# Fitting a helical minibinder to UPF0250 protein CUN60_10795

This site on UPF0250 protein CUN60_10795, from Pseudomonadota, poses a problem of mixed chemistry. Its helices and strands expose nonpolar side chains among lysines, next to a polar loop. A binder has to cover the greasy surface without leaving buried polar groups unpaired.

Target sequence: MSENSKMEELLQFPCSFAIKIMGFNHPELIAEVSAIIIKHTEGFNHEKDLQYKLSRAGNYLSITANINATSKAQLDSIYLALNSHPLVKITL

Starting minibinder, 89 residues: MSKREKAYRSKQRDNIKNLVKFIAGLLKEDGSSLDRKEVSLIISFAIAMLAGNREKREEKIRELAEILSPEALREFMEFLSALEENLED

A model of the two together, with the target as the first chain:
Amino acid sequence: MSENSKMEELLQFPCSFAIKIMGFNHPELIAEVSAIIIKHTEGFNHEKDLQYKLSRAGNYLSITANINATSKAQLDSIYLALNSHPLVKITL
Amino acid sequence: MSKREKAYRSKQRDNIKNLVKFIAGLLKEDGSSLDRKEVSLIISFAIAMLAGNREKREEKIRELAEILSPEALREFMEFLSALEENLED
Repeated sequence: MSENSKMEELLQFPCSFAIKIMGFNHPELIAEVSAIIIKHTEGFNHEKDLQYKLSRAGNYLSITANINATSKAQLDSIYLALNSHPLVKITL
Repeated sequence: MSKREKAYRSKQRDNIKNLVKFIAGLLKEDGSSLDRKEVSLIISFAIAMLAGNREKREEKIRELAEILSPEALREFMEFLSALEENLED
């Protein structure tokens, strides 16, 4: 059984999925994360589907983006794009 | 987050690469190369952190804290605190 097939059995798409991102506290980070997610989803609205907070000293942003995940391939594409962004340090 | 969602996240290889790159930058502020022991330590920390192995994670944090400069250690601890908040159930 392929890795994709196992994951799709476990997640039962479509499902709500919370993507967590940590990146540098940069004025463009939220907009750029939102643009990546919008490119791969339907109906994502960063004003209602995205929450963020600063780290204690303010150097990092922690972002939670709530999406409607439709397949493992979709999630993989989103994570690949996020992990390629220079301001993004960790995706969870 | 469900056990299934955690399973998806724990298999993301890019997270290990990004953690390794971040910590490598803290250790080699002048851009010099890491030695083999430093590489092994950083990778072990990244694996333990993302796998949720608390005992190994704490061991590796102590080892990293011994070799980081005071400024790098402050930045590491801020980053680690934020990361731990994101990893909590």

All structures here are models, and all effects on binding are computed from them rather than measured. Each step makes substitutions in the current lead, the best binder so far.

## Helix 1 and the near end of helix 4

The first step puts isoleucine in place of Lys6, arginine in place of Lys11 and leucine in place of Glu75, and is computed to be strongly favorable. Lys6 has no steady partner, whereas Ile6 lies against the target's nonpolar Met7, Leu10 and Leu11. Lys11 only grazes target Glu3, while Arg11 rests on target Tyr79 and hydrogen-bonds to target Thr91. Leu75 meets target Asn59 and, like the glutamate, bonds to target Tyr60, here through backbone. Added burial plausibly helps, but the binder also shifts, and no substitution can take sole credit. This design becomes the current lead.

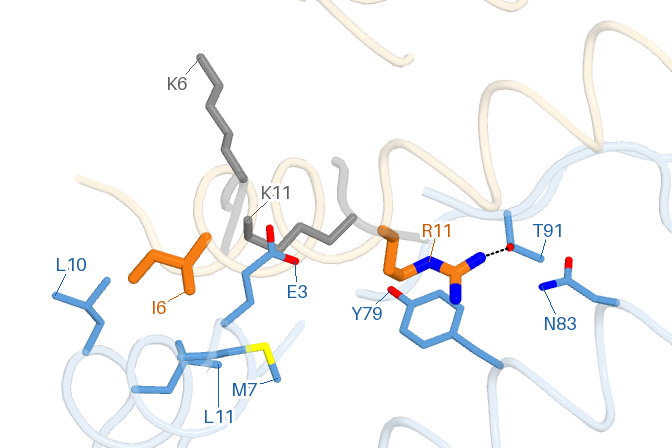
Arginine in place of Lys11 and isoleucine in place of Lys6, old side chains gray and new ones orange, with target residues including Met7, Leu11, Tyr79 and Thr91 in blue. Throughout, dashed lines are the polar contacts of just the one model drawn; the discussion ignores those that don't recur across predictions.

Glutamine in place of Lys3, asparagine in place of Tyr8 and proline in place of Phe79 are together computed to be strongly unfavorable. Position 3 leaves target Leu11, Cys15 and Phe17 for target Gln12, and position 8 loses target Leu92. Pro79 keeps target Met22 and Tyr60 but not target Lys89 and Ile90, and may also strain helix 4.

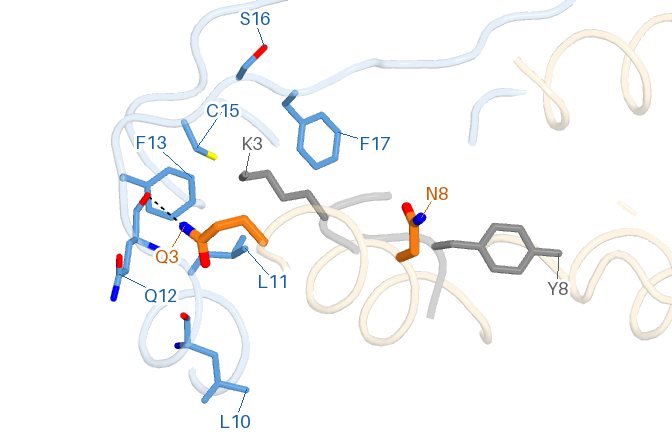
Glutamine in place of Lys3 and asparagine in place of Tyr8, with target Leu11, Gln12, Cys15 and Phe17.

With valine in place of Leu19 and histidine in place of Leu75, the computed effect is highly unfavorable. Val19 sits against target Ile90, which leucine only brushes. His75 stays on target Asn59 but loses the backbone bond to target Tyr60, and binder Arg11 lets go of target Thr91. These lost hydrogen bonds may outweigh the added packing.

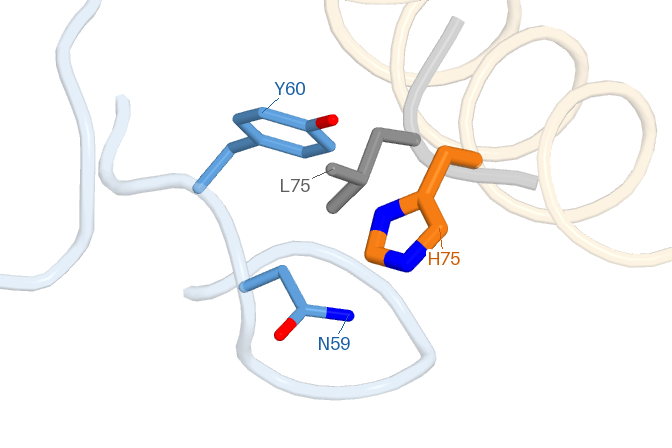
Histidine in place of Leu75, beside target Asn59 and Tyr60.

Next come alanine in place of Lys3, serine in place of Asn18 and glutamate in place of Leu75, a set computed to be strongly unfavorable. Alanine lacks the long carbon chain that lysine lays across target Leu11, Cys15 and Phe17. Ser18 touches target Ile90 but gives up the hydrogen bond to target Asn83. Glu75 bonds to target Tyr60 as at the start, without leucine's contact with target Asn59.

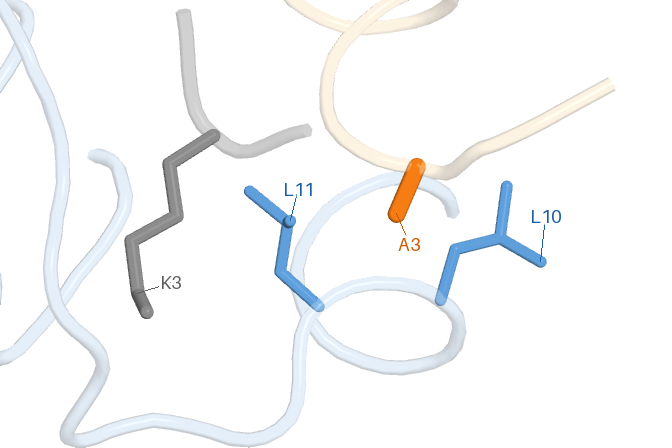
Alanine in place of Lys3 near target Leu10 and Leu11, with the old binder laid onto the new pose.

A step with glycine in place of Ser10, phenylalanine in place of Arg11 and asparagine in place of Asp89 is computed to be unfavorable. Gly10 loses a faint contact with target Met7, and Phe11 holds neither of arginine's partners, target Tyr79 and Thr91. Neutral Asn89 cannot keep the salt bridge to target Lys20. New hydrogen bonding from binder Asn15 to target Thr91 apparently does not compensate.

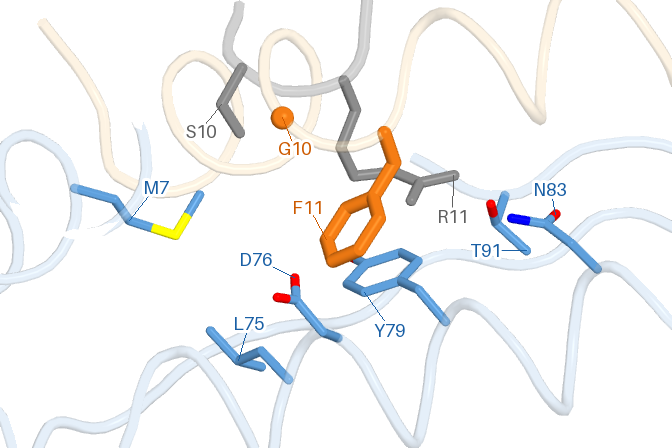
Phenylalanine in place of Arg11 and glycine in place of Ser10, with target Met7, Tyr79 and Thr91.

## The target's sheet and adjoining loop

Leucine in place of Asn15, paired with arginine in place of Phe79, is computed to be strongly unfavorable. The variant cannot be placed reliably on the target, so its contacts are unknown. In the current lead, Asn15 only skims the surface, while Phe79 nestles among target Met22, Tyr60, Lys89 and Ile90. A positive charge probably suits this largely nonpolar, lysine-edged patch poorly.

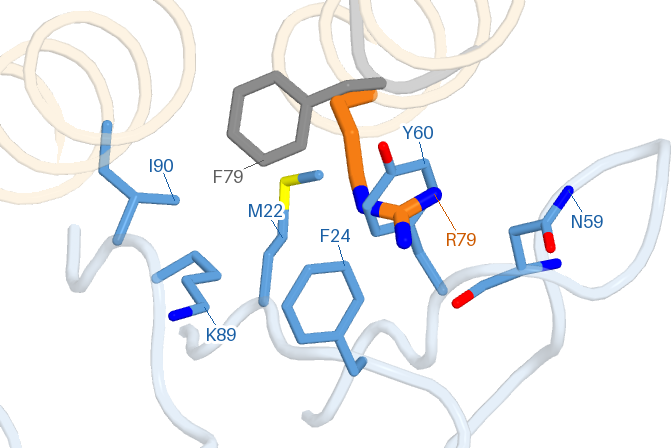
Arginine in place of Phe79, laid onto the earlier pose among target Met22, Tyr60, Lys89 and Ile90.

Serine in place of Arg11, serine in place of Leu75 and phenylalanine in place of Leu83 are computed to be highly unfavorable as a group. The short serines only graze the target, giving up the bonds to its Thr91 and Tyr60. Phe83 keeps target Met22 and adds target Leu92, but the binder moves and its Lys3 comes away from target Leu11 and Cys15.

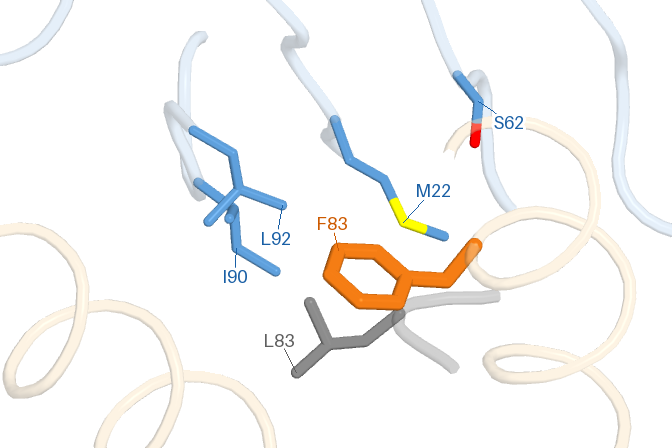
Phenylalanine in place of Leu83, with target Met22, Ser62, Ile90 and Leu92.

For isoleucine in place of Arg11, serine in place of Asn18 and tyrosine in place of Glu78, the computed result is strongly unfavorable. No dependable binding arrangement emerges. In the current lead, Glu78 hydrogen-bonds to target Ser55 and Asn59 and to the backbone of target Ala57, Gly58 and Asn59. Tyrosine is unlikely to reproduce that carboxylate network, though the step also replaces helix 1 residues that bond to the target.

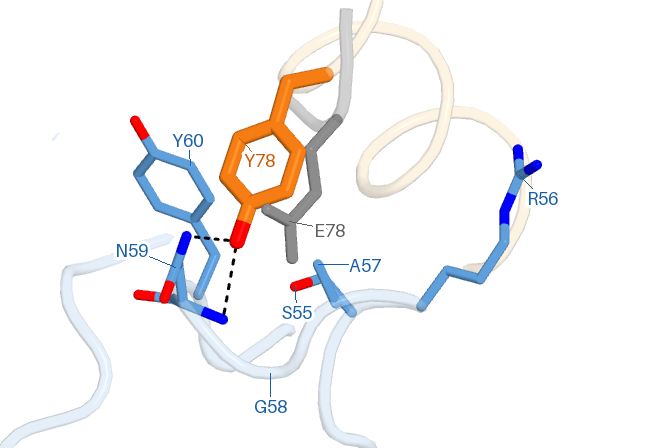
Tyrosine in place of Glu78, beside target residues Ser55 through Tyr60.

Leucine in place of Phe22 with valine in place of Leu87 is computed to be unfavorable. Both side chains shrink and seem to lose reach: Leu22 keeps target Lys89 but not target Tyr60, and Val87 scarcely meets target Leu92. Binder Arg11 also loses its bond to target Thr91.

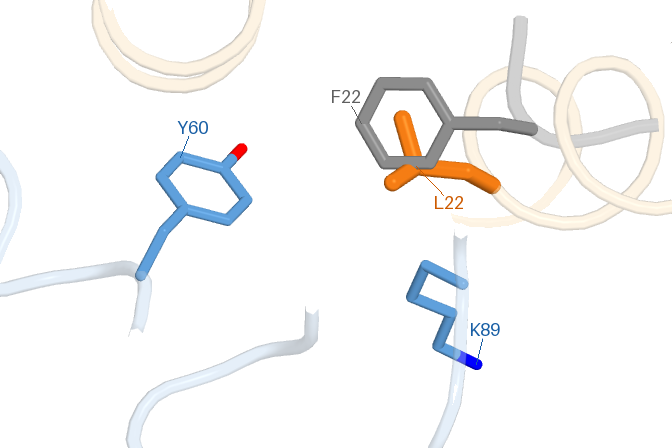
Leucine in place of Phe22, with target Tyr60 and Lys89.

Putting glutamate in place of Lys3, lysine in place of Arg11 and arginine in place of Glu78 is computed to be strongly unfavorable. The modelled complex is too uncertain to supply new contacts. Arginine donates hydrogen bonds where Glu78 accepts them, a likely mismatch with the target loop, although the charge reversal at position 3 and the loss of Arg11 may contribute.

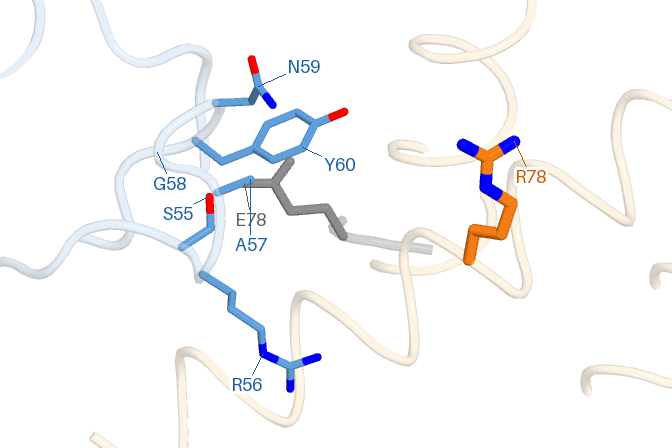
Arginine in place of Glu78, laid onto the earlier pose beside target Ser55, Arg56 and Asn59.

Histidine in place of Arg4, asparagine in place of Glu78 and methionine in place of Leu83 make a variant computed to be highly unfavorable. Its position on the target is unresolved. At stake are Arg4's bond to the backbone of target Ala18, Leu83's contact with target Met22, and the loop network, which a shorter, neutral asparagine may fail to sustain.

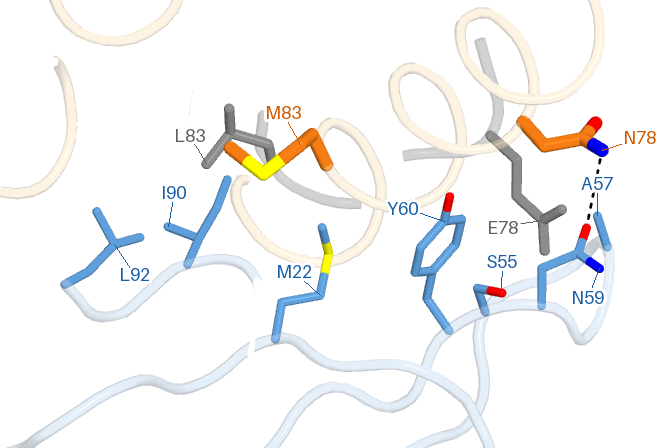
Asparagine in place of Glu78 and methionine in place of Leu83, with target Met22, Ser55 and Asn59.

## Along helix 4 to the binder's tail

Isoleucine in place of Arg4, methionine in place of Leu87 and tryptophan in place of Asp89 are computed to be roughly neutral. Position 4 moves from target Ala18 and Lys20 to target Leu10. Met87 keeps target Leu92 and spreads over target Lys20, Ile21, Met22 and Ser62, while Trp89 exchanges the salt bridge to target Lys20 for contact with target Ile90 and Leu92. Nonpolar gains may simply balance polar losses, and the current lead stands.

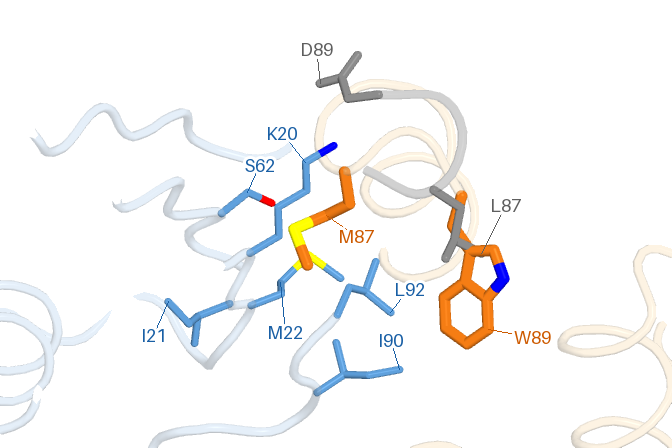
Methionine in place of Leu87 and tryptophan in place of Asp89 near target Lys20, Met22 and Leu92, with the old binder laid onto the new pose.

The combination of phenylalanine in place of Tyr8, lysine in place of Glu78 and aspartate in place of Ser81 is computed to be strongly unfavorable. The model settles on no trustworthy placement. In the current lead, Tyr8 leans on target Leu92 and Ser81 just reaches target Arg56. Reversing the charge of loop-bound Glu78 is a plausible cause, but is not tested alone.

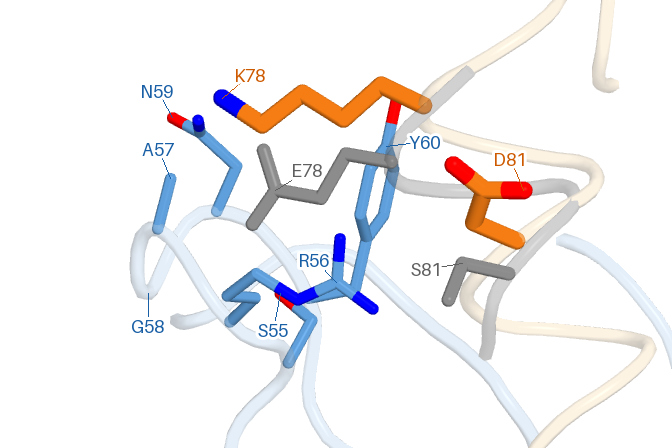
Lysine in place of Glu78 and aspartate in place of Ser81, laid onto the earlier pose beside target Ser55 through Tyr60.

Glycine in place of Leu75, leucine in place of Ala82 and methionine in place of Leu87 leave computed binding about unchanged. Leu82 extends alanine's contact with target Met22 to target Lys53, Ser55, Tyr60 and Ser62. Gly75 keeps the backbone bond to target Tyr60 but loses target Asn59, and Met87 here only brushes target Leu92. The effects may cancel, and none of these substitutions is kept.

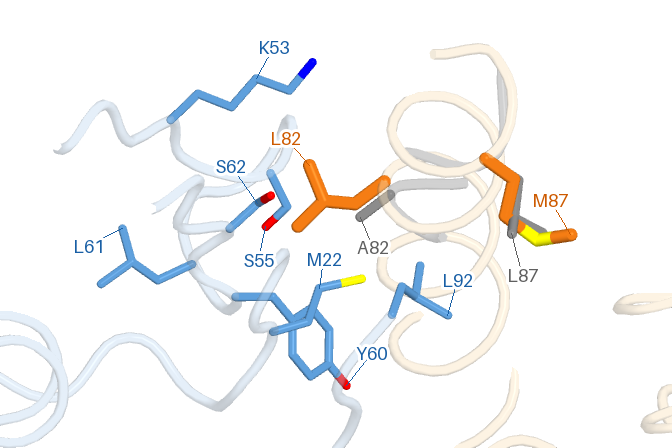
Leucine in place of Ala82 and methionine in place of Leu87, with target Met22, Lys53, Tyr60 and Leu92.

Arginine in place of Lys3, tryptophan in place of Leu75 and tyrosine in place of Phe79 are computed to be highly unfavorable. Without a reliable complex, only the old contacts offer a clue. Binder Leu75 and Phe79 both adjoin target Tyr60, so enlarging both may crowd that area.

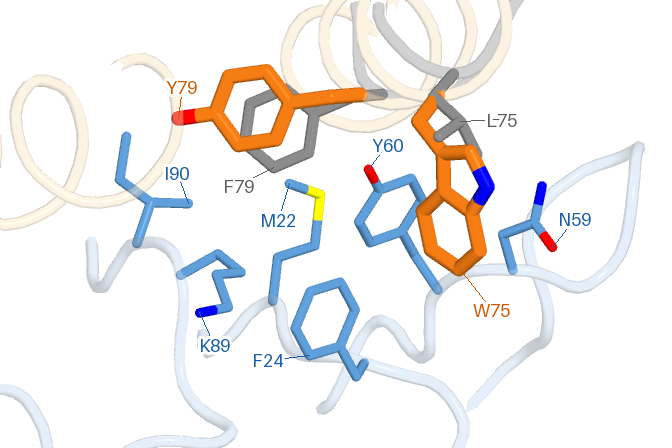
Tyrosine in place of Phe79 and tryptophan in place of Leu75, with target Met22, Asn59, Tyr60 and Ile90.

With lysine in place of Ser10 and tyrosine in place of Phe79, the design is computed to be strongly unfavorable. Its placement is again uncertain. Ser10 hardly engages target Met7, which casts suspicion on burying a hydroxyl near target Met22 and Ile90, though an effect of the lysine cannot be excluded.

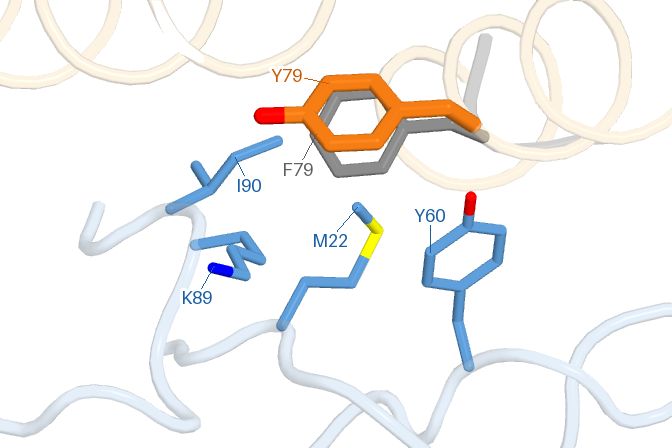
Tyrosine in place of Phe79, among target Met22, Tyr60, Lys89 and Ile90.

Another step puts leucine in place of Lys3, isoleucine in place of Leu75 and tyrosine in place of Glu78, and is computed to be strongly unfavorable. As with every other replacement of Glu78, no convincing bound structure results, suggesting that the target loop needs the carboxylate.

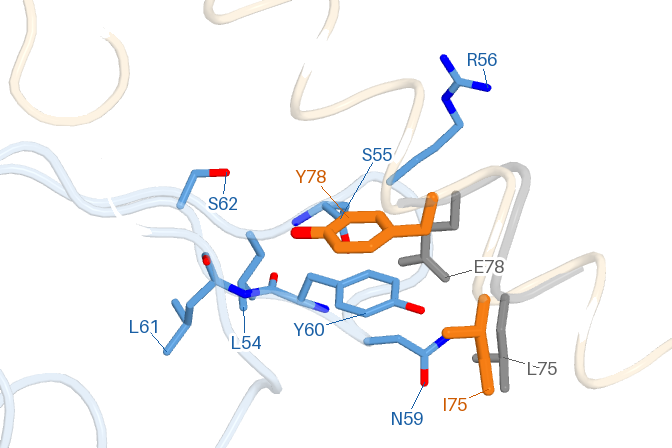
Tyrosine in place of Glu78 and isoleucine in place of Leu75, laid onto the earlier pose near target Ser55, Asn59 and Tyr60.

## The basic rim and the target's helices

Glycine in place of Ala51, glutamate in place of Ser81 and glutamine in place of Asp89 are computed to be favorable. Glu81 lies along target Arg56 and forms a salt bridge that serine cannot make. Gln89 holds target Lys20 by a hydrogen bond instead of a salt bridge, and position 51, in helix 2, has no steady target contact either way. The new charge pair is a plausible but unproven cause. All three substitutions enter the current lead.

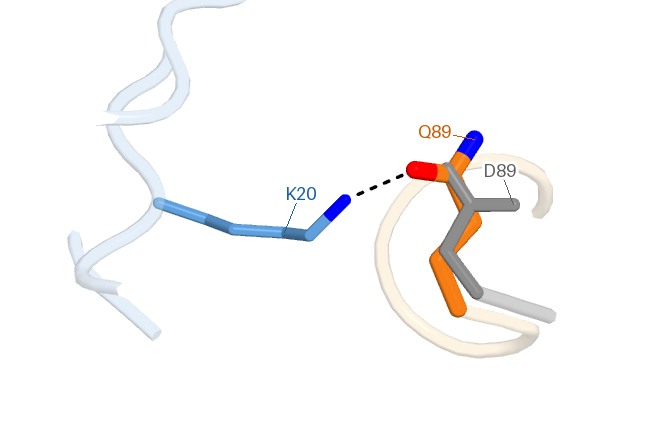
Glutamine in place of Asp89, beside target Lys20.

Valine in place of Ala7, together with glycine in place of Arg13, is computed to be favorable. Alanine reaches only target Phe17, while valine also meets target Leu11 and Tyr79, probably filling this nonpolar space better. Position 13 has no steady target partner before or after, so contacts cannot explain any part it plays. Both substitutions are carried forward.

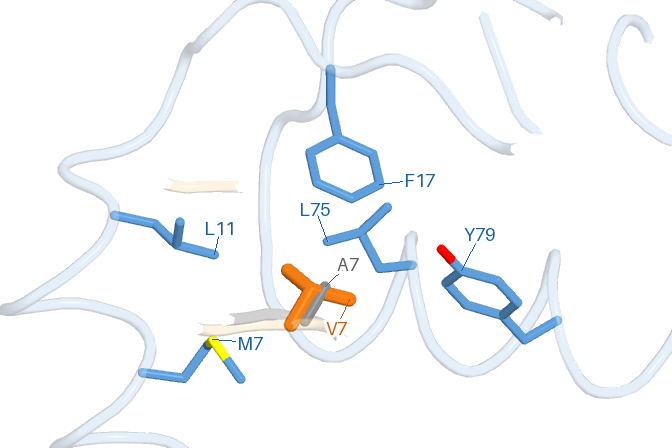
Valine in place of Ala7, with target Leu11, Phe17 and Tyr79.

## The whole interface

The best design overall, computed to be far more favorable than the start, carries Ile6, Val7, Arg11, Gly13, Gly51, Leu75, Glu81 and Gln89.

Final sequence: MSKREIVYRSRQGDNIKNLVKFIAGLLKEDGSSLDRKEVSLIISFAIAMLGGNREKREEKIRELAEILSPEALRLFMEFLEALEENLEQ

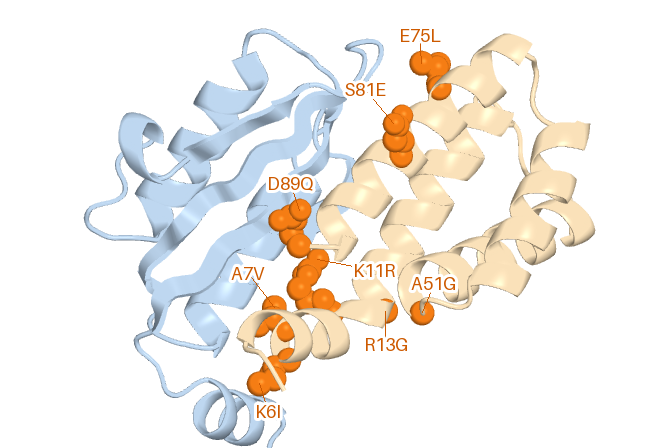
The final complex, with the target pale blue, the binder pale orange and side chains that differ from the start as orange spheres.

Because substitutions always come in groups, preferences at single positions are inferences. On helix 1, the predictions favor branched nonpolar side chains at 6 and 7, against the target patch of Met7, Leu11 and Phe17, with Lys3 alongside. They also favor Arg11 for target Tyr79 and Thr91, Asn18 for target Asn83, and Phe22 for target Tyr60 and Lys89.

On helix 4, they favor Glu78 bonded into the target loop, Leu75 beside it, and Phe79 on the sheet. Nonpolar residues at 82, 83 and 87 cover target Met22 and Leu92, while Glu81 and Glu85 pair with target Arg56 and Lys53. Binder positions 82, 87 and 89 appear to allow some variety, although extra bulk there brings no net gain in the combinations tried.

The predictions argue against replacing the binder's Glu78, putting proline, a positive charge or a hydroxyl at its position 79, and shortening its Lys3, Arg11 or Phe22 until they no longer reach their partners.